The starting design was a 63-residue minibinder against L-2-amino-thiazoline-4-carboxylic acid hydrolase from Eubacteriales. All structures and binding outcomes here were computed, not measured.

Target: MYEKKSIEYQDAVKEVRKACRQFAMLYFHFAKVLVEELGEDKAKPLIQKAIFELAVDRSDQLREKAIKQGLPCTMETFMKISDLPLIGWVKELGRNHCPYAETWFQYFDEYPWFKEIAPLYCDVIDTTNAENFTQGLSHKITKNVLTGGESCEREYFASEQVSKGIYSYGEKIKKEG

Starting design: SRVMDRIIFKSENLTLEEAREDAASIIRGVDGGGFEFEPRLRIIRNPDGTFTAILTIDILELR

Predicted structure:
Amino acid sequence: MYEKKSIEYQDAVKEVRKACRQFAMLYFHFAKVLVEELGEDKAKPLIQKAIFELAVDRSDQLREKAIKQGLPCTMETFMKISDLPLIGWVKELGRNHCPYAETWFQYFDEYPWFKEIAPLYCDVIDTTNAENFTQGLSHKITKNVLTGGESCEREYFASEQVSKGIYSYGEKIKKEG
Amino acid sequence: SRVMDRIIFKSENLTLEEAREDAASIIRGVDGGGFEFEPRLRIIRNPDGTFTAILTIDILELR
């Protein structure tokens, strides 16, 4: 019989940030190989496509979670049941609250082309997650630390249909090729 | 507390009651997600008699 394990809050933050750093490093190294083999112009849309497919996969799972909880796929639900491990989004162990940005900044001097690629993750992942989860919602990032912002800022815009609660529960957005 | 992220929600073509409920529902969602945050709501009456709700959520850094 296993005893229930616990972890100190600060140690949990460290473990989440370690995982996030490795994820961010993997993103960079995939981007690096693609850029070196294909050039930036060809690599960029492939990177965006990979991020898009990840976001569809994540938001489909999030829609399934909402359905299992009997929740409509609205912005309220999206904010409530987020799959982001927010415990890792603190400055305790780094210069930035975002462990992805903290990691990606380290590559900018040696690989200046990455300044154009790093924010693509934010733009595609966050927009696709929200728009696939909630039909008729649009999203954009209006300020990003990766491009010189003091903080990140984003905007969600709801269509008349979403605002009036017309969207059907659980309906999936079709994939784009 | 330091602002980690700023989220702006815009909804258009609402009645006044819909604008208030839209903002309230989003605030419930953010609160239910365990975020520490500060909300600010602005409701604008459009020329056609509908309303636009602009809700700004400042997500605060967790301590």

The binder's first strand ran alongside target residues Cys152 to Ala158, joined by backbone hydrogen bonds from binder Arg6, Ile8 and Lys10. Binder Phe9, Ile26, Val30 and Phe35 covered a hydrophobic patch around target Met75 and Met79, while the binder's N-terminal loop reached target Lys91, His97 and Arg154. Each design was compared with its parent, the best design up to that point.

## Design 1: M4E+K10E

With M4E+K10E, the binder was predicted to bind far more loosely. Binder Met4 had rested against target His97, and binder Lys10 against target Phe157. The variant could not be placed reliably, and neither mutation could be blamed alone.

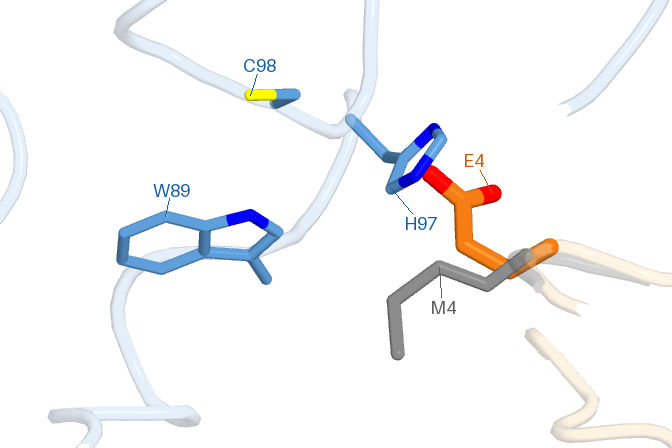
M4E overlaid on the parent's pose near target Trp89 and His97, with the old side chain gray, the new one orange and target residues blue. Here and below, any dashes link polar atoms that lie close in one sampled model; the text follows the consensus of the predictions, so the two can differ.

## Design 2: G32E

Carrying G32E, the binder was expected to attach about as firmly as the parent. Binder Gly32 had only grazed target Lys80. The glutamate formed a salt bridge with that lysine but also sat near target Glu76, so attraction and repulsion may have cancelled.

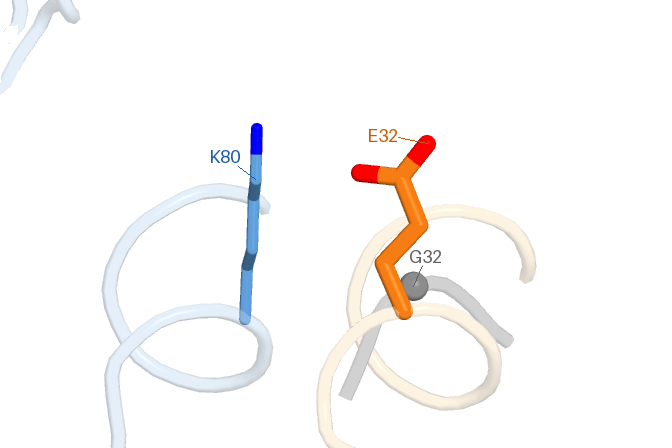
G32E beside target Lys80.

## Design 3: E18F

Relative to the parent, E18F was predicted to bind about the same. Binder Glu18 had formed a salt bridge with target Lys164, whereas the phenylalanine found no lasting partner. That bridge apparently contributed little.

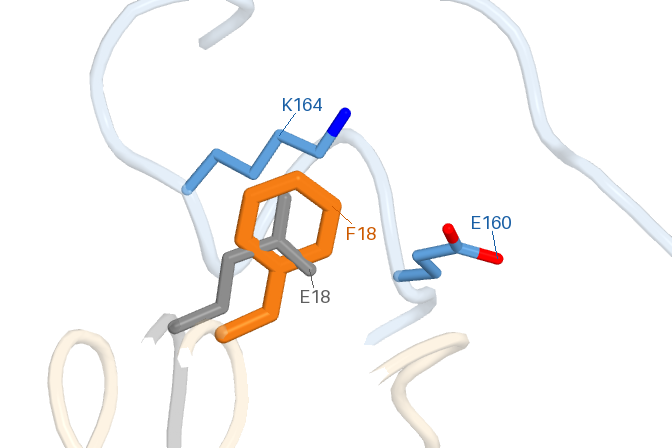
E18F near target Glu160 and Lys164.

## Design 4: D5I+F35I

The computed effect of D5I+F35I was weaker binding. Binder Asp5 had paired with target Arg154, and binder Phe35 had covered target Met79 and Leu86. Losing either the charge or the broad ring could have mattered, but no dependable model of the complex emerged.

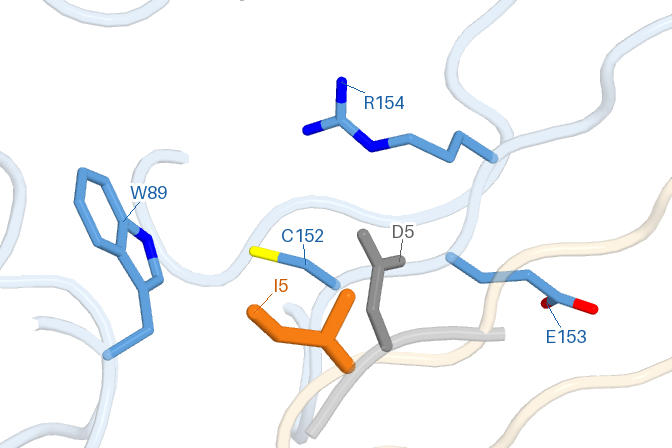
D5I among target Trp89, Cys152 and Arg154.

## Design 5: R2E+G29D

With R2E+G29D, the binder was predicted to hold far more loosely, and its position was uncertain. Binder Arg2 had lain against target Lys91, while binder Gly29 had shared a backbone hydrogen bond with target Lys80. So close an approach may leave no room for a side chain, though G29D was not tested alone.

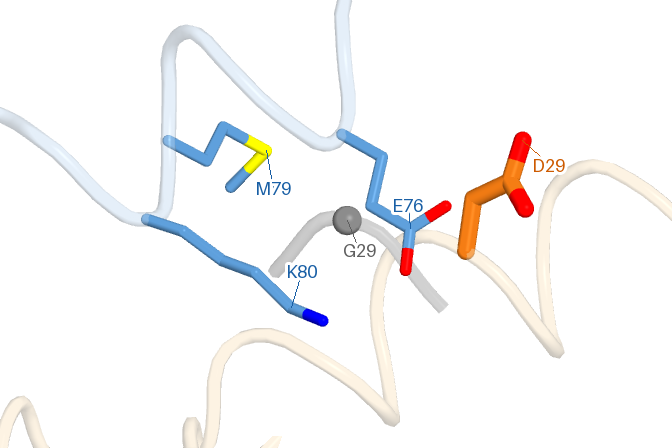
G29D near target Glu76, Met79 and Lys80.

## Design 6: R6L

Carrying R6L, the binder was expected to attach more firmly, and it became the parent. Like the arginine, binder Leu6 made backbone hydrogen bonds to target Cys152 and Arg154 and leaned on target Glu153. Binder Arg2 gained a backbone hydrogen bond to target Lys91, but the contacts at position 6 did not explain the improvement.

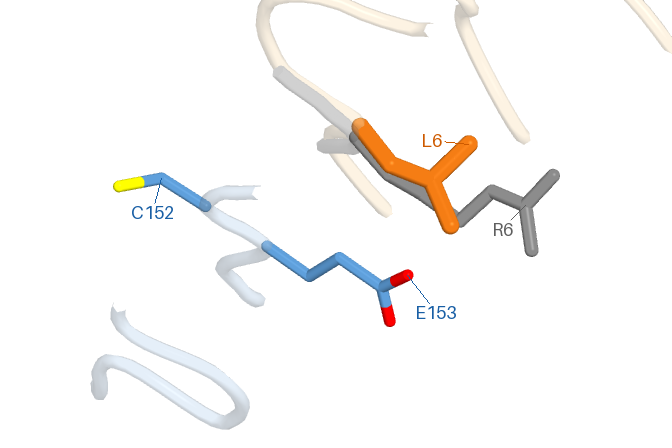
R6L beside target Cys152 and Glu153.

## Design 7: V3D

Relative to the new parent, V3D was predicted to bind far worse. Binder Val3 had brushed target Lys91 and Ser151; the aspartate brushed target Ser151 and Glu153. The binder moved, and its Asp5 lost the salt bridge to target Arg154. Repulsion from target Glu153 may have unsettled the loop.

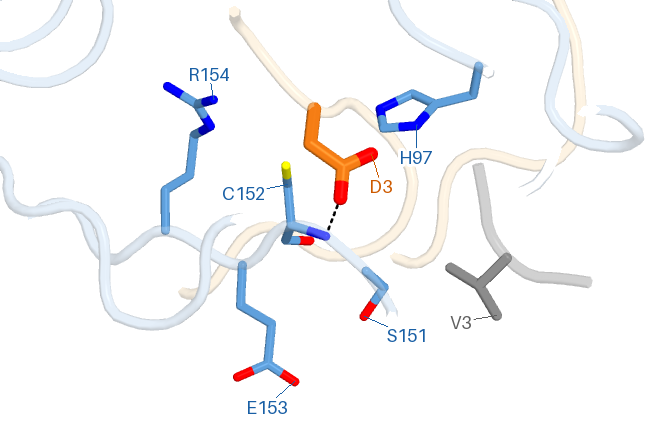
V3D near target Ser151, Glu153 and Arg154, with the parent overlaid on the new pose.

## Design 8: R2N+I7D

The computed effect of R2N+I7D was much weaker binding, with no trustworthy placement. Binder Arg2 had bonded through its backbone to target Lys91, and binder Ile7 had nestled against target Arg154 and Tyr156. Partly burying a charge at position 7 was a plausible cost, although the mutations were not separated.

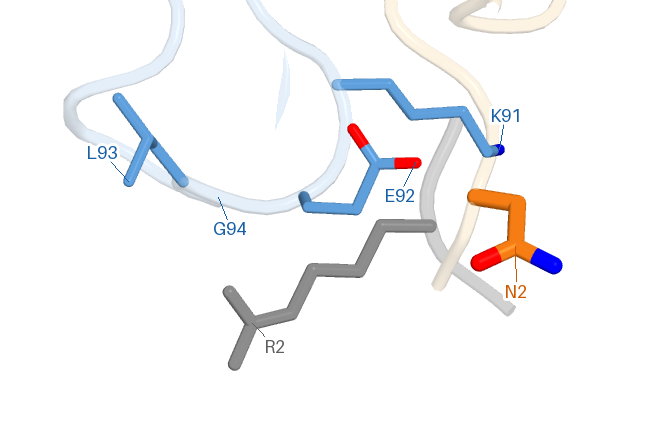
R2N overlaid on the parent's pose near target Lys91 and Glu92.

## Design 9: R2L+I26Y

With R2L+I26Y, the binder was predicted to bind more loosely. Binder Tyr26 met target Met75 more fully than the isoleucine had, but binder Leu2 lost the hydrogen bond to target Lys91. Binder Asp5 and Leu6 also lost bonds to target Arg154 and Cys152, respectively, suggesting that fraying near the N-terminus outweighed the added packing.

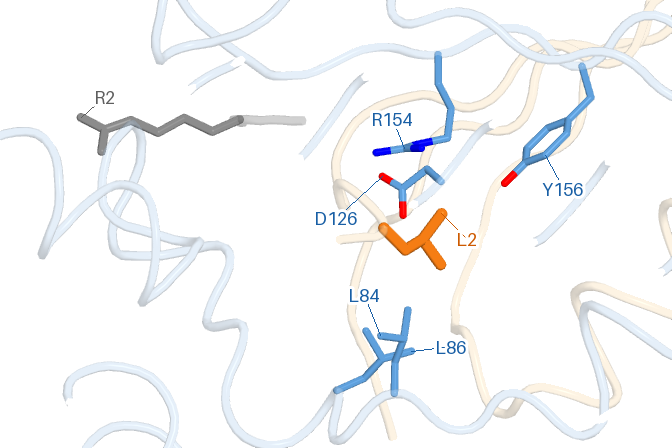
R2L near target Leu84, Leu86 and Arg154, with the parent overlaid on the new pose.

## Design 10: I8V+G29T

Carrying I8V+G29T, the binder was expected to attach far less firmly, and no clear binding arrangement emerged. Binder Ile8 had paired its backbone with target Arg154 and Tyr156 and lain against target Glu155. Valine usually suits strands, so crowding target Lys80 by replacing binder Gly29 seemed the likelier cause, though unproven.

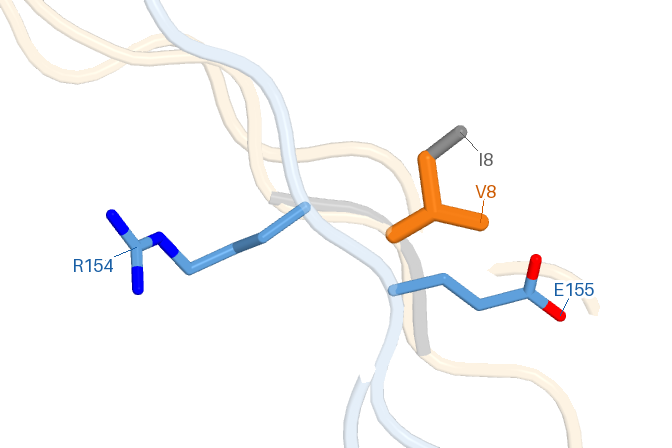
I8V overlaid on the parent's pose beside target Arg154 and Glu155.

## Design 11: R2P+L62I

Relative to the parent, R2P+L62I was predicted to bind better, and both mutations were carried forward with R6L. Binder position 2 traded its hydrogen bond to target Lys91 for packing against target Leu84. Binder position 62 stayed on target Leu86 and exchanged target Ile87 for Val90. The binder resettled, bringing its Val3 onto target Trp89. A better nonpolar fit may have helped, but neither mutation could be credited alone.

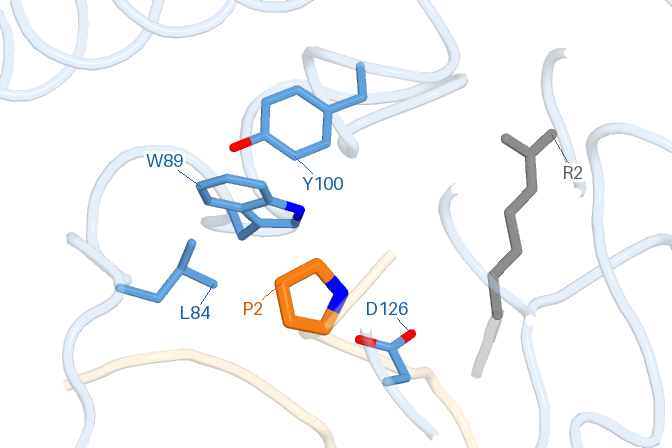
R2P near target Leu84, Trp89 and Tyr100, with the parent overlaid on the new pose.

## Design 12: D5A

The computed effect of D5A was much weaker binding. In the new parent, binder Asp5 had formed a salt bridge with target Lys91 and hydrogen bonds with the backbone of target Cys152. Alanine only skimmed that cysteine, and the binder slid, taking its Pro2 and Val3 off target Leu84 and Trp89. The carboxylate appeared to anchor the loop.

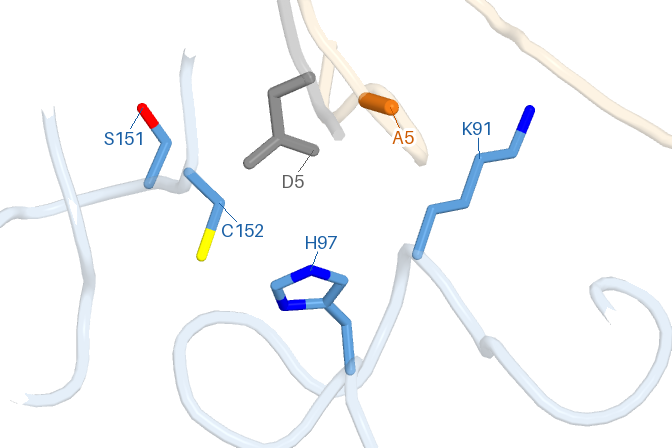
D5A near target Lys91, Ser151 and Cys152.

## Design 13: L6W

With L6W, the binder was predicted to hold more loosely. Binder Trp6 kept the leucine's contacts with target Glu153 and Arg154, but both it and binder Asp5 lost their backbone pairing with target Cys152. The bulky ring may have pried open that end of the strand.

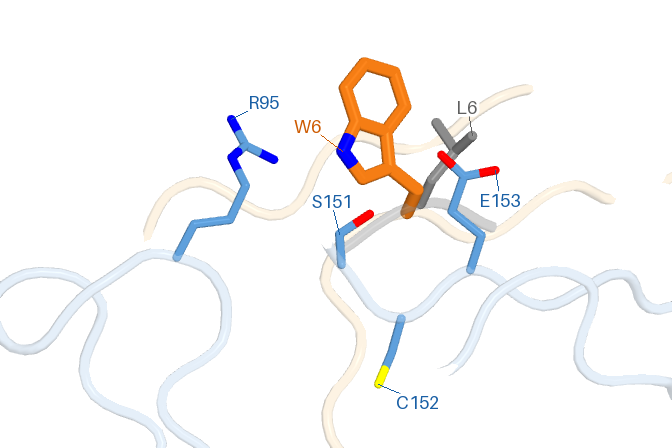
L6W near target Arg95, Cys152 and Glu153.

## Design 14: F9R+G32W

Carrying F9R+G32W, the binder was expected to attach far less firmly and could not be positioned with confidence. Binder Phe9 had sat among target Met75, Met79 and Tyr156, a setting likely to disfavor a charge. Tryptophan in place of binder Gly32 might also have crowded target Lys80.

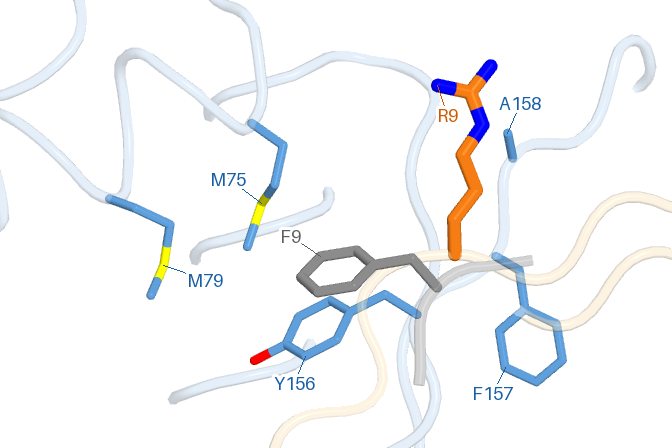
F9R among target Met75, Met79 and Tyr156.

## Design 15: D5Y

Relative to the parent, D5Y was predicted to bind worse. Binder Tyr5 replaced the aspartate's bonds with glancing contacts to target Leu86, Trp89, His97 and Cys152. As with alanine, the binder moved and its Pro2 and Val3 lost their packing, suggesting that bulk could not replace the polar anchor.

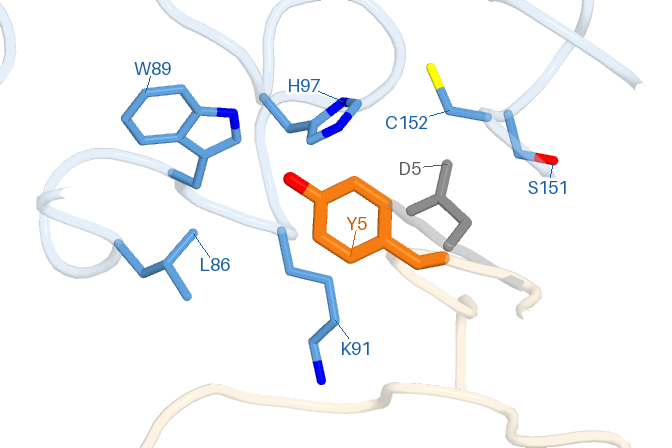
D5Y near target Trp89, Lys91, His97 and Cys152.

## Design 16: I7H+D22F

The computed effect of I7H+D22F was stronger binding, and this design became the parent. Binder His7 kept the isoleucine's packing against target Arg154 and Tyr156 and added a hydrogen bond to that tyrosine. Binder Phe22 reached target Met75 and Ala158, where the aspartate had made no stable contact. Binder Asp5 also switched its salt bridge from target Lys91 back to Arg154. The hydrogen bond, the wider hydrophobic cover or both could account for the gain.

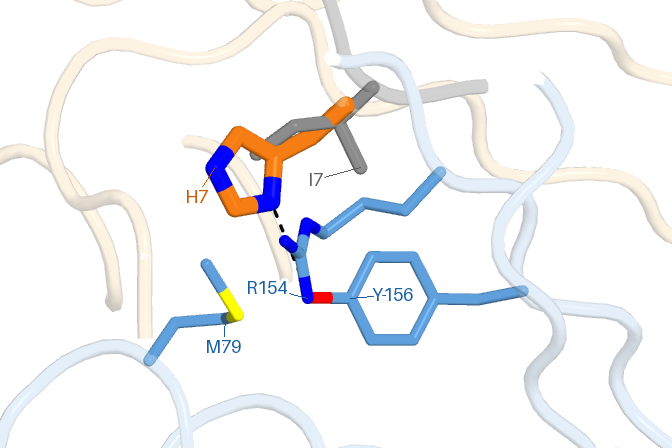
I7H near target Met79, Arg154 and Tyr156.

## Design 17: L6R

With L6R, the binder was predicted to bind much like the parent, which was retained. The restored arginine made the same contacts as leucine with target Cys152, Glu153 and Arg154. Leucine's earlier advantage therefore seemed to depend on the rest of the binder.

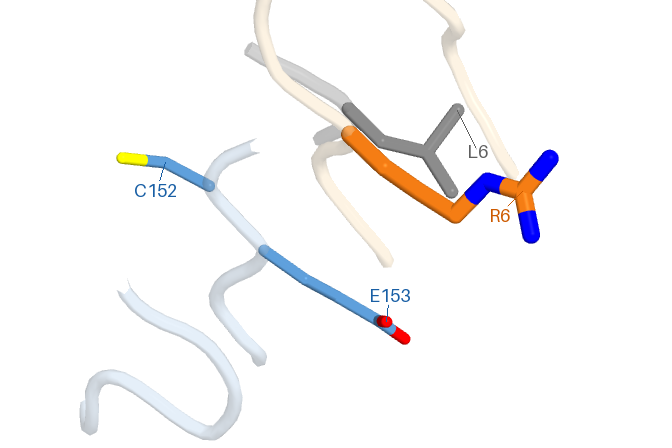
L6R beside target Cys152 and Glu153.

## What the predictions favored

The best design was design 16, carrying R2P+R6L+I7H+D22F+L62I. It was predicted to bind far better than the start, with a confidently modelled interface.

Final design: SPVMDLHIFKSENLTLEEAREFAASIIRGVDGGGFEFEPRLRIIRNPDGTFTAILTIDILEIR

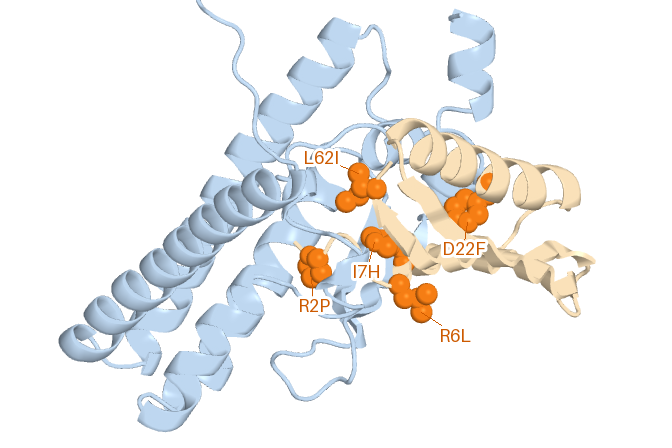
The final complex, with the target pale blue, the binder pale orange and side chains that differ from the start as orange spheres.

The predictions favored a binder that paired the backbone of its residues 6, 8 and 10 with the target strand from Cys152 to Ala158. Beside that strand, binder Phe9, Phe22, Ile26 and Val30 gave nonpolar cover to target Met75 and Met79, and binder His7 offered target Tyr156 both packing and a hydrogen bond. Compact nonpolar residues suited binder positions 2, 3 and 62, the last two meeting target Leu86. The clearest side-chain preference was for aspartate at binder position 5, while position 6 ultimately accepted leucine or arginine.

The predictions disfavored replacing binder Asp5 with alanine or tyrosine, an acid at binder position 3 and tryptophan at 6. On the weaker evidence of paired mutations, they also favored keeping binder Gly29 and avoiding charges at binder positions 7 and 9. Adding or removing peripheral salt bridges at binder positions 32 and 18 made little predicted difference.